The target was Glycosyltransferase family protein 64 C3 from Arabidopsis thaliana.

Target sequence: DPDPCDATNQREFQKLRSDQITVLINGYSEYRIPLLQTIVASYSSSSIVSSILVLWGNPSTPDQLLDQLYQNLTQYSPGSASISLIQQSSSSLNARFLPRSSVDTRAVLICDDDVEIDQRSLEFAFSVWKSNPDRLVGTFVRSHGFDLQGKEWIYTVHPDKYSIVLTKFMMMKQDYLFEYSCKGGVEMEEMRMIVDQMRNCEDILMNFVAADRLRAGPIMVGAERVRDWGDARNEEVEERVRDVGLSSRRVEHRKRRGNCIREFHRVMGKMPLMYSYGKVVNSVGEQGLCRKAGKLVFCDRD

Starting nanobody, numbered sequentially along the chain: QVQLQESGGGLVQPGGSLRLSCAASGFTFSDYWMSWVRQAPGEGREWVSSISGSGGSTYYADSVKGRFTIARDNVKNTLYLLMDSLKSDDTAVYYCARELYYRSSGEGYFDYWGQGTQVTVSS

Backbone model:
């Protein structure tokens, strides 16, 4: 296995492809393979996708099943995108951000195996990213906050600002893979260990890396259609999997991710996360509401 | 084969105590966060408590905080739930579950469950 931090894995930005992206998508559950195949087929059909790397993280999956999965992924994906199935050597969440020599595009899309956005929205997100190549660009956002009563950093949602993009859909400069995995010395080593101990929060740590380097927050983009099979999958999953902890775990999930934020702050000695405001949408003609003759209409409309 | 087997349930009076156990096999137990989840008759499942692989971090639902203690023995590959000051509201089937972890988004994912053990709190 070549060293993922070898200098050959950090190619000059100007020599990388500017017209396409590489998709990195995590897979684990054999029960989600049909969803994974659907998402890969969908993204592979877009002309902006050069390649899709399926990062398989379940060490217990039989080789025969992996061979079958690879054949299905390539058979049912009609576009020109190359498709790879990589069985990861580790179950660490940090491994999703390893640099890979096969990534020859300026942009990478980090995504999960149960959320998809439509092709037009994918292409719009890429257009926004091309105008902001140092920013994280995504469709699902959250916030850090400071809880004055508890005097501590928390993980939360604000209605009018955000600071964290989720790996459900996170488009970024490929350099951040190298920054996350290979740079930052002992501080980053400790923070990556926190991710491993928590088995959570690699997305938050990537947001810390990007914010610290850029001194700016991420960009939220709107999507025309979002398919989140978590709900549909719950309807068809056995009762105990479907029912577990949906509402009752939300508080625990937020507390666990808040602990990650506090630990990353402690290790770095500063809070690099920065707020962003507003959502970029693929629409020009909608500009607030005006009252005209007793009706609410868009203000800047003929 | 991953297997989780709960035991220790039973009938107890309000204010009483029980200790639930969950024997784990077929995987490296200490690598995984583990949880207790309960289901009262006619209700959906409710998360109760979680513990990190090392045992160093624990989390509790507000409804049980201060009364229940989650613990693990990584030598014996056993998860525990020590339940004190039991109330009628605690009557449920209690499940041991292994956290499914391959991405950080979402909550409530567990890939393996035990068959459950019944706890009944009745005077």
């Amino acid at each position: 296995d070549p060293d993922p931090c070898d200098a050959t894995n950090q190619r000059e930005f100007q020599k990388l492809r500017s017209d396409q992206i590489t998709v990195l998508i995590n897979g684990y559950s054999e029960y989600r393979i049909p969803l994974l195949q659907t998402i890969v087929a969908s993204y592979s059909s877009s002309s902006i996708v050069s390649s899709i790397l399926v990062l398989w993280g379940n060490p217990s999956t039989p080789d025969q099943l992996l061979d079958q999965l690879y054949q299905n992924l390539t058979q049912y994906s009609p576009g020109s995108a190359s498709i790879s199935l990589i069985q990861q050597s580790s179950s660490s969440l940090n491994a999703r951000f390893l640099p890979r020599s096969s990534v020859d595009t300026r942009a990478v899309l980090i995504c999960d195996d149960d959320v998809e956005i439509d092709q037009r929205s994918l292409e719009f997100a890429f257009s926004v990213w091309k105008s902001n190549p140092d920013r994280l660009v995504g469709t699902f956002v959250r916030s850090h906050g400071f809880d004055l009563q508890g005097k501590e950093w928390i993980y939360t949602v604000h209605p009018d600002k955000y600071s964290i993009v989720l790996t459900k859909f996170m488009m970024m400069k490929q350099d951040y893979l190298f920054e996350y995995s290979c740079k930052g010395g002992v501080e980053m080593e400790e923070m990556r260990m926190i991710v491993d101990q928590m088995r959570n929060c690699e997305d938050i740590l990537m947001n810390f890396v990007a914010a610290d380097r850029l001194r700016a927050g991420p960009i939220m983009v709107g999507a025309e259609r979002v398919r989140d099979w978590g709900d549909a999958r719950n309807e068809e999953v056995e009762e105990r999997v479907r029912d577990v902890g949906l509402s009752s775990r939300r508080v625990e999930h937020r507390k666990r991710r808040g602990n990650c934020i506090r630990e990353f702050h402690r290790v770095m000695g500063k809070m690099p996360l920065m707020y962003s405001y507003g959502k970029v949408v693929n629409s020009v003609g909608e500009q607030g509401l005006c009252r005209k003759a007793g009706k609410l209409v868009f203000c800047d409309r003929d | 084969q991953v297997q989780l087997q709960e035991s220790g349930g039973g009938l107890v009076q309000p204010g009483g105590s029980l200790r639930l156990s969950c024997a784990a096999s077929g995987f490296t137990f200490s690598d995984y966060w583990m949880s207790w989840v309960r289901q009262a008759p006619g209700e959906g499942r409710e998360w109760v408590s979680s513990i990190s692989g090392s045992g160093g971090s624990t989390y509790y639902a507000d409804s049980v905080k201060g009364r229940f203690t989650i613990a693990r023995d990584n030598v014996k590959n056993t998860l525990y739930l020590l339940m004190d000051s039991l109330k009628s509201d605690d009557t449920a089937v209690y499940y041991c579950a292994r956290e499914l972890y391959y991405r950080s988004s979402g909550e409530g994912y567990f890939d393996y469950w035990g068959q459950g053990t019944q706890v009944t709190v009745s005077s």

Every structure and outcome here is a computed prediction of the interface, not a laboratory measurement.

The first mutant, Leu100Phe + Ser104Tyr + Ser105Gln in the binder's CDR3, scored below the starting design, which remained the reference, or best design so far. Phe100 lay against target Tyr28 much as leucine had. Tyr104 gave up the serine's hydrogen bonds to target Glu202, Asp203 and Arg257 for others to Arg96 and Thr167, while Gln105 bonded to target Arg142 and Arg233 instead of Asp112. The binder shifted and lost some packing on target Arg199, suggesting that three larger side chains were hard to accommodate together.

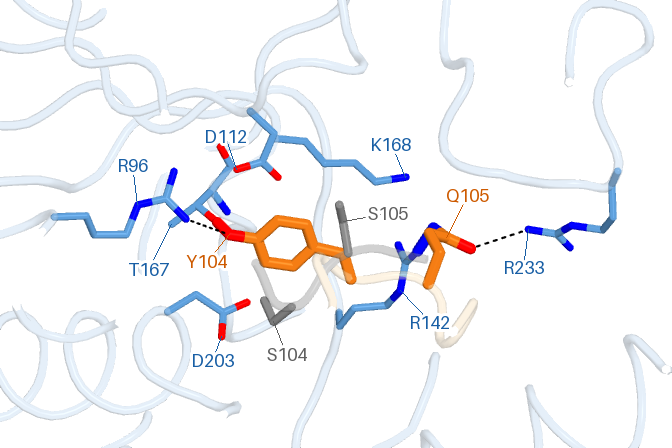
Ser104Tyr and Ser105Gln near target Arg96, Arg142, Thr167 and Arg233, with the old binder overlaid on the new pose, old side chains gray, new ones orange and target residues blue. Throughout, dashed lines are the polar contacts of just the one model drawn; the description keeps to bonds found in a majority of the models.

Ser50Ala + Ser57Tyr + Arg103Asp scored slightly below the reference. In CDR2, Ala50 made as little contact as serine had, while Tyr57 brought a previously idle position against target Met198. In CDR3, Arg103 had formed salt bridges with target Asp112, Asp113 and Asp114, but Asp103 found no lasting partner. The new aromatic packing may have partly offset that loss.

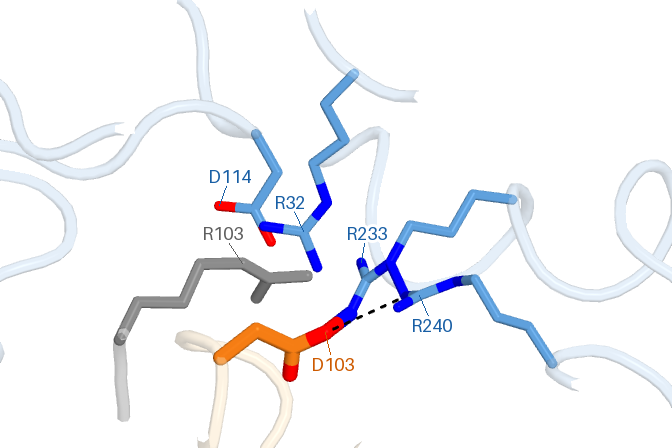
Arg103Asp with target Arg32, Asp114, Arg233 and Arg240, the old binder overlaid on the new pose.

Ser50Asp + Ser57Glu + Arg103Asp introduced three acids and scored below the reference. Asp50 paired with target Arg249 and Arg256, and Glu57 hydrogen-bonded to target Asn259. Asp103 traded the arginine's salt bridges for one to target Arg32, but lay near the like-charged Asp114. As the binder moved, its Trp33 lost contacts with target Met198 and Arg199, so the new charge pairs may have come at a cost elsewhere.

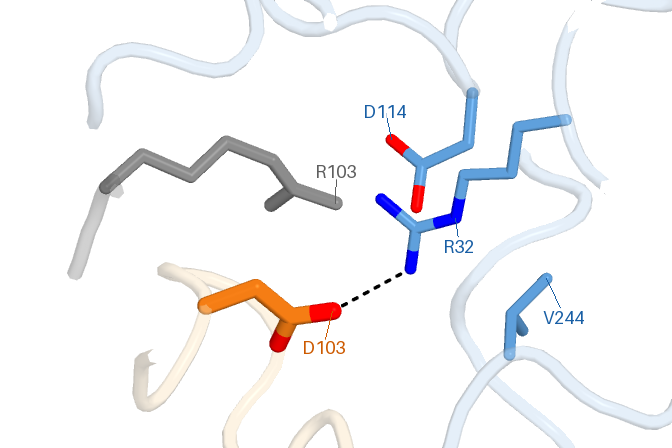
Arg103Asp with target Arg32, Asp114 and Val244, the old binder overlaid on the new pose.

Ser50Asp + Ser57Tyr + Arg103Ser scored above the reference, and all three swaps were carried forward. Asp50 again bridged target Arg249 and Arg256, despite the nearby Glu252, and Tyr57 rested on target Met198 and Asn259. Ser103 surrendered the salt bridges to the target's aspartates but also removed a positive charge from beside its Arg32. Asp50 and Tyr57 had each appeared in a lower-scoring mutant, so the gain could reflect their combination, the neutral residue at 103, or both.

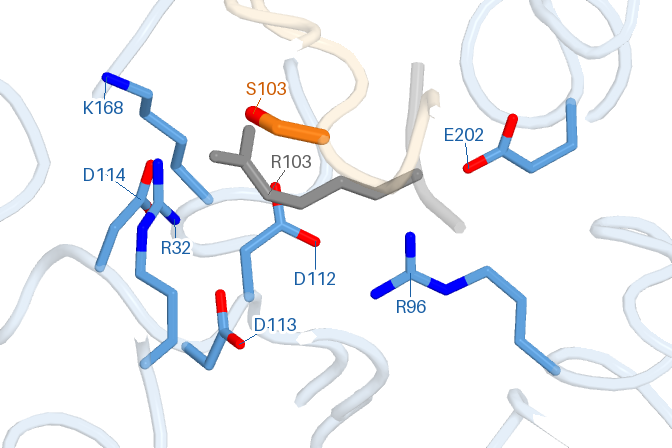
Arg103Ser beside target Arg32, Asp112, Asp113 and Asp114.

Asp50Gly + Ser103Asp scored far below this new reference. Glycine, having no side chain, lost the salt bridges to target Arg249 and Arg256, and Asp103 only grazed target His253. Leaving those arginines without the aspartate was a plausible cause, although the two swaps could not be separated.

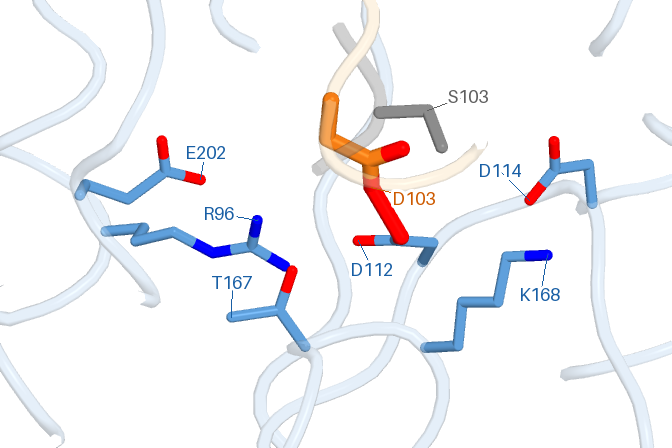
Ser103Asp with target Arg96, Asp112, Asp114 and Lys168.

With Asp50Glu + Ser103Asp, the design also scored far below the reference. Glu50 kept the bridges to both target arginines, so those pairings alone did not secure a good result. Asp103 sat near target Asp114, where serine had been a neutral neighbor. Repulsion there, or a poorer fit of the longer glutamate, may have contributed, but the contacts hardly explained so large a fall.

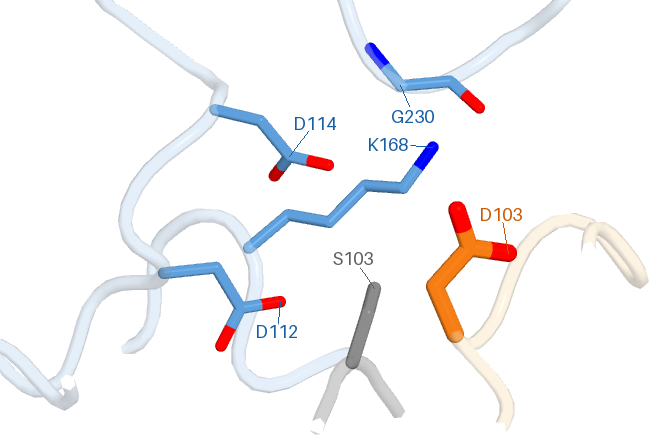
Ser103Asp with target Asp112, Asp114, Lys168 and Gly230.

The CDR3 mutant Ser103Asp + Ser105Arg scored below the reference. Arg105 replaced a backbone hydrogen bond to target His253 with a salt bridge to Asp114, which also brought it against the target's positive Arg32. Asp103 made only glancing contacts. On a surface of mixed charge, the attraction gained by one side chain can be offset by repulsion next door, as may have happened here.

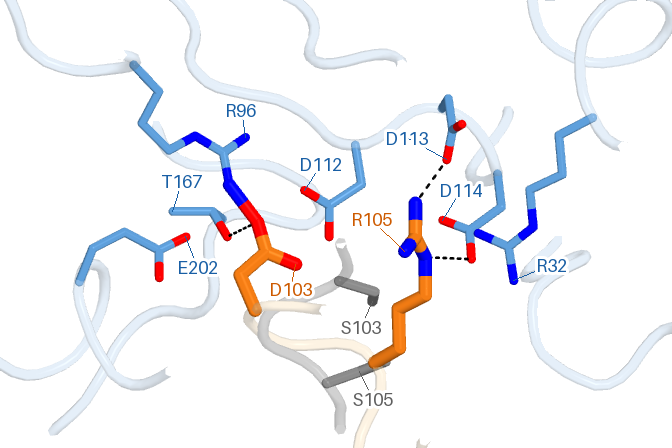
Ser103Asp and Ser105Arg near target Arg32, Asp112, Asp113 and Asp114.

Tyr59Phe + Tyr101Phe + Ser104Gly scored above the reference and replaced it. In CDR2, Phe59 lost the hydrogen bond to target Asn259 but packed against that residue and Met198, while staying on Lys255 and Arg256. In CDR3, where Tyr101 had made little contact, Phe101 settled on target Tyr28, Ser91 and Arg199. Gly104 released hydrogen bonds to target Thr167 and Arg257, and in the shifted pose binder Tyr57 reached target Gln197 and Glu263. Shedding hydroxyl groups and loosening the loop may have let the rings seat better.

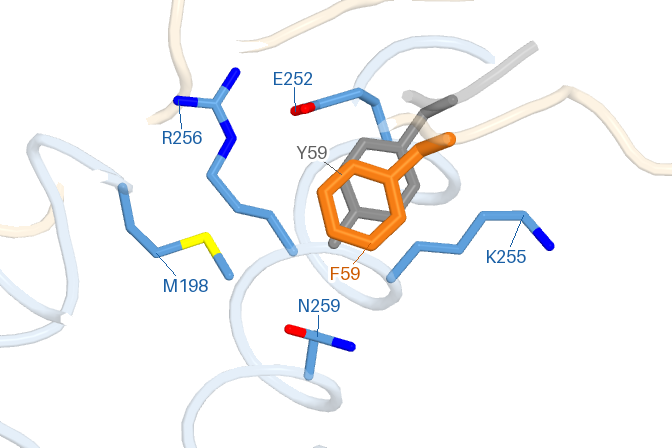
Tyr59Phe among target Met198, Glu252, Lys255, Arg256 and Asn259.

Phe59Tyr + Phe101Tyr restored both tyrosines while keeping Gly104, and scored below the reference. Tyr59 regained its hydrogen bond to target Asn259 but left Met198, and Tyr101 added hydrogen bonds to target Ser91 and Arg199. The binder moved, and its framework residues Val37 and Arg45 came off target Val244. The phenylalanines thus mattered as a pair, perhaps because the extra hydrogen bonds did not repay the lost packing.

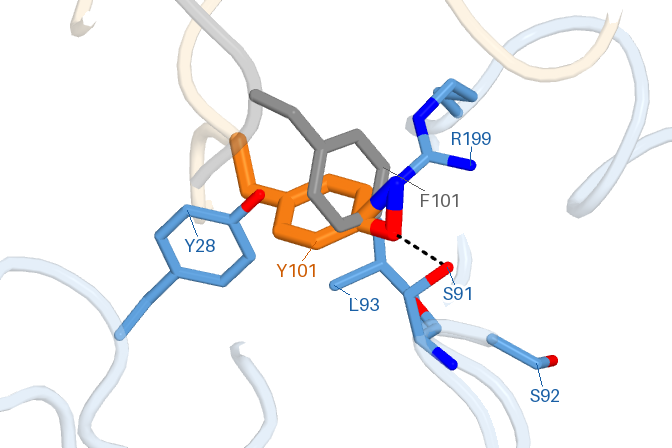
Phe101Tyr beside target Tyr28, Ser91, Leu93 and Arg199.

The single swap Ser105Asp scored below the reference. Serine had scarcely met the target, whereas aspartate formed salt bridges to its Arg142 and Arg257 and hydrogen bonds to its Tyr155 and His253. Elsewhere, binder Asp31 lost its backbone bond to target Arg199, and framework packing on target Val244 diminished. Those losses, or the cost of stripping water from a carboxylate, may have outweighed the local gains.

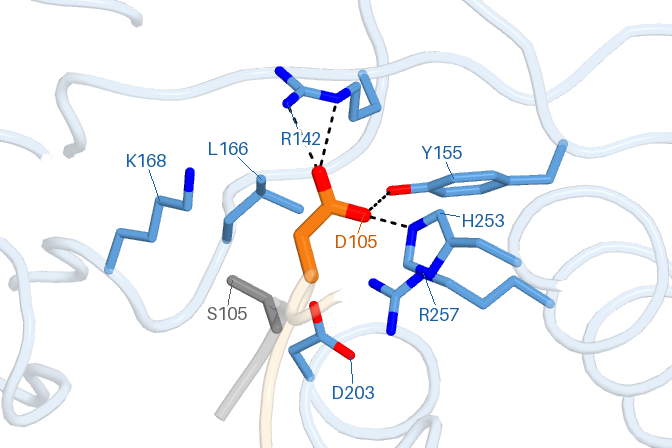
Ser105Asp among target Arg142, Tyr155, His253 and Arg257.

Tyr102Glu, also in CDR3, scored about level with the reference and was not kept. Ring packing on target Tyr28 gave way to salt bridges with Arg32 and Arg240, and the binder shifted, gaining some framework contacts and losing others. This position apparently could use either an aromatic neighbor or a basic patch to similar effect.

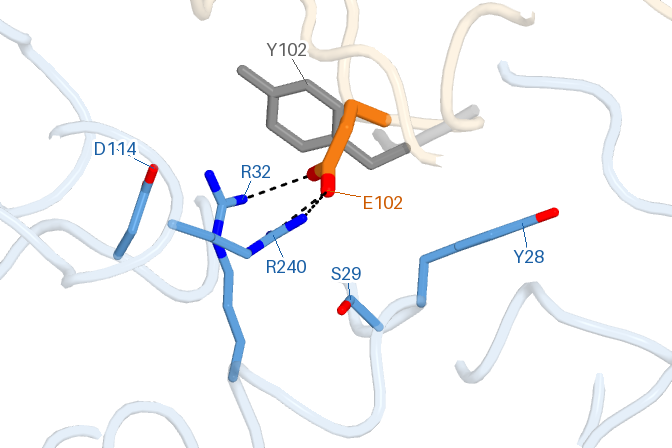
Tyr102Glu near target Tyr28, Arg32 and Arg240.

Gly106Lys + Tyr109Trp scored slightly above the reference, and both CDR3 swaps were retained. Lys106, like the glycine before it, made only marginal contact. Tyr109 had leaned on target Val241, whereas the broader tryptophan ring covered Val244, Arg249 and Glu252. Binder Glu107 also gained a salt bridge to target Arg32, although binder Phe101 left target Tyr28. The contacts pointed toward the tryptophan, but this mutant alone could not assign the credit.

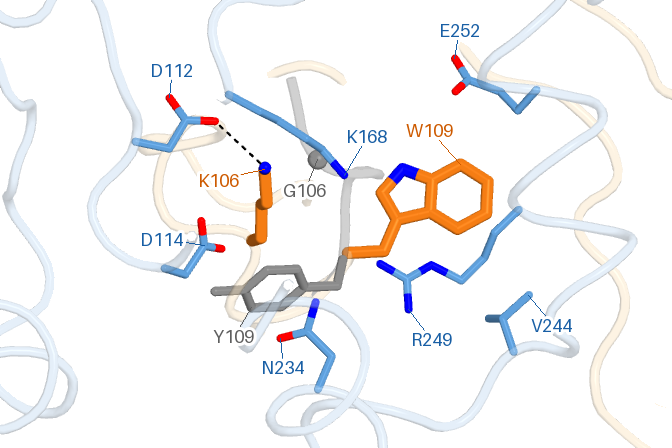
Gly106Lys and Tyr109Trp with target Asp112, Asp114, Val244, Arg249 and Glu252.

When Trp109Asn was made on its own, the design scored below the reference. Asparagine hydrogen-bonded to target Arg249 and touched Val241, but no longer covered Val244 or Glu252. The pose changed, and binder Tyr57, Phe101 and Tyr102 each lost a contact. A broad ring seemed to suit this site better than a small polar group.

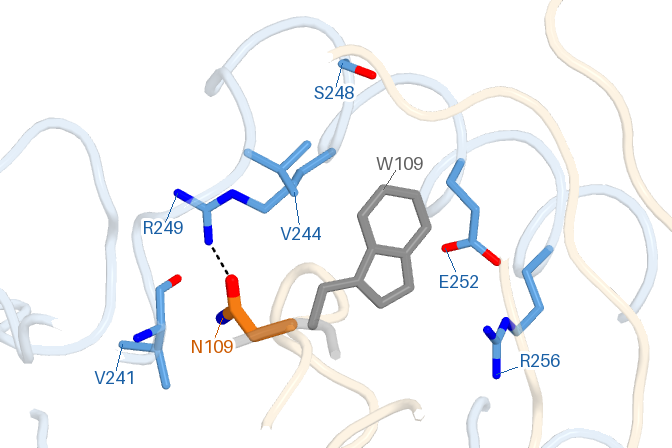
Trp109Asn beside target Val241, Val244, Arg249 and Glu252.

The CDR2 swap Asp50Val scored below the reference. Valine still lay against target Glu252 and removed the meeting of like charges there, but it could not form the salt bridge to target Arg256. This isolated swap suggested that pairing with the arginine was worth more than relief from the neighboring acid.

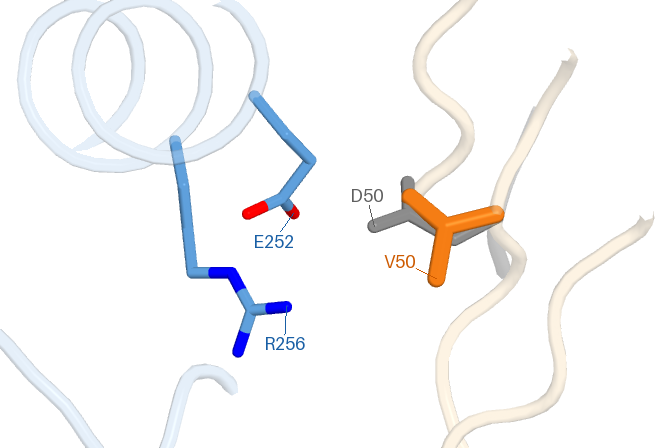
Asp50Val next to target Glu252 and Arg256.

The best design overall therefore carried Ser50Asp + Ser57Tyr + Tyr59Phe + Tyr101Phe + Arg103Ser + Ser104Gly + Gly106Lys + Tyr109Trp. It scored far above the starting nanobody, and its interface was predicted with confidence.

Final sequence: QVQLQESGGGLVQPGGSLRLSCAASGFTFSDYWMSWVRQAPGEGREWVSDISGSGGYTFYADSVKGRFTIARDNVKNTLYLLMDSLKSDDTAVYYCARELFYSGSKEGWFDYWGQGTQVTVSS

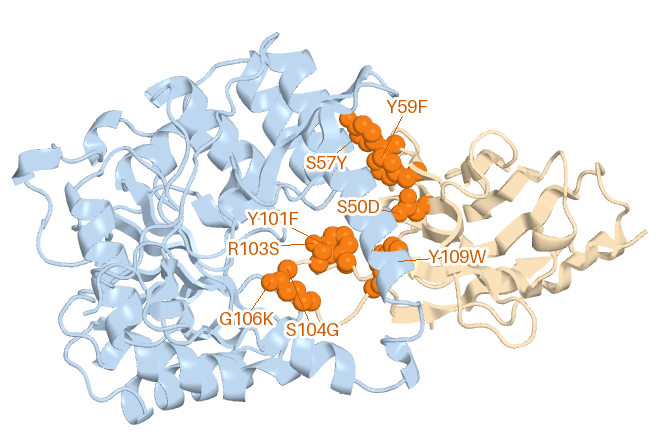
The whole final complex, with the target pale blue, the binder pale orange and the side chains that differ from the start as orange spheres.

Against this target, the predictions favored aromatic packing around a well-placed charge pair. Binder Asp50, alongside Glu99, engaged target Arg256, while binder Trp33, Tyr57 and Phe59 gathered on target Met198 and its surroundings. Phenylalanines at binder positions 59 and 101 were jointly preferred to tyrosines, with Phe101 lying on target Ser91 and Arg199. Position 109 did best with tryptophan, which joined binder Arg45, Phe110 and Trp113 around target Val244. Position 102 accepted either tyrosine or glutamate, and the best design had small, neutral residues at 103 to 105.

The predictions disfavored valine at binder position 50, aspartate at 105 and asparagine at 109. Every other replacement of Asp50, and every mutant containing Asp103, also scored lower, though always alongside other swaps. Added salt bridges and hydrogen bonds were an unreliable guide, particularly when existing packing was lost with them.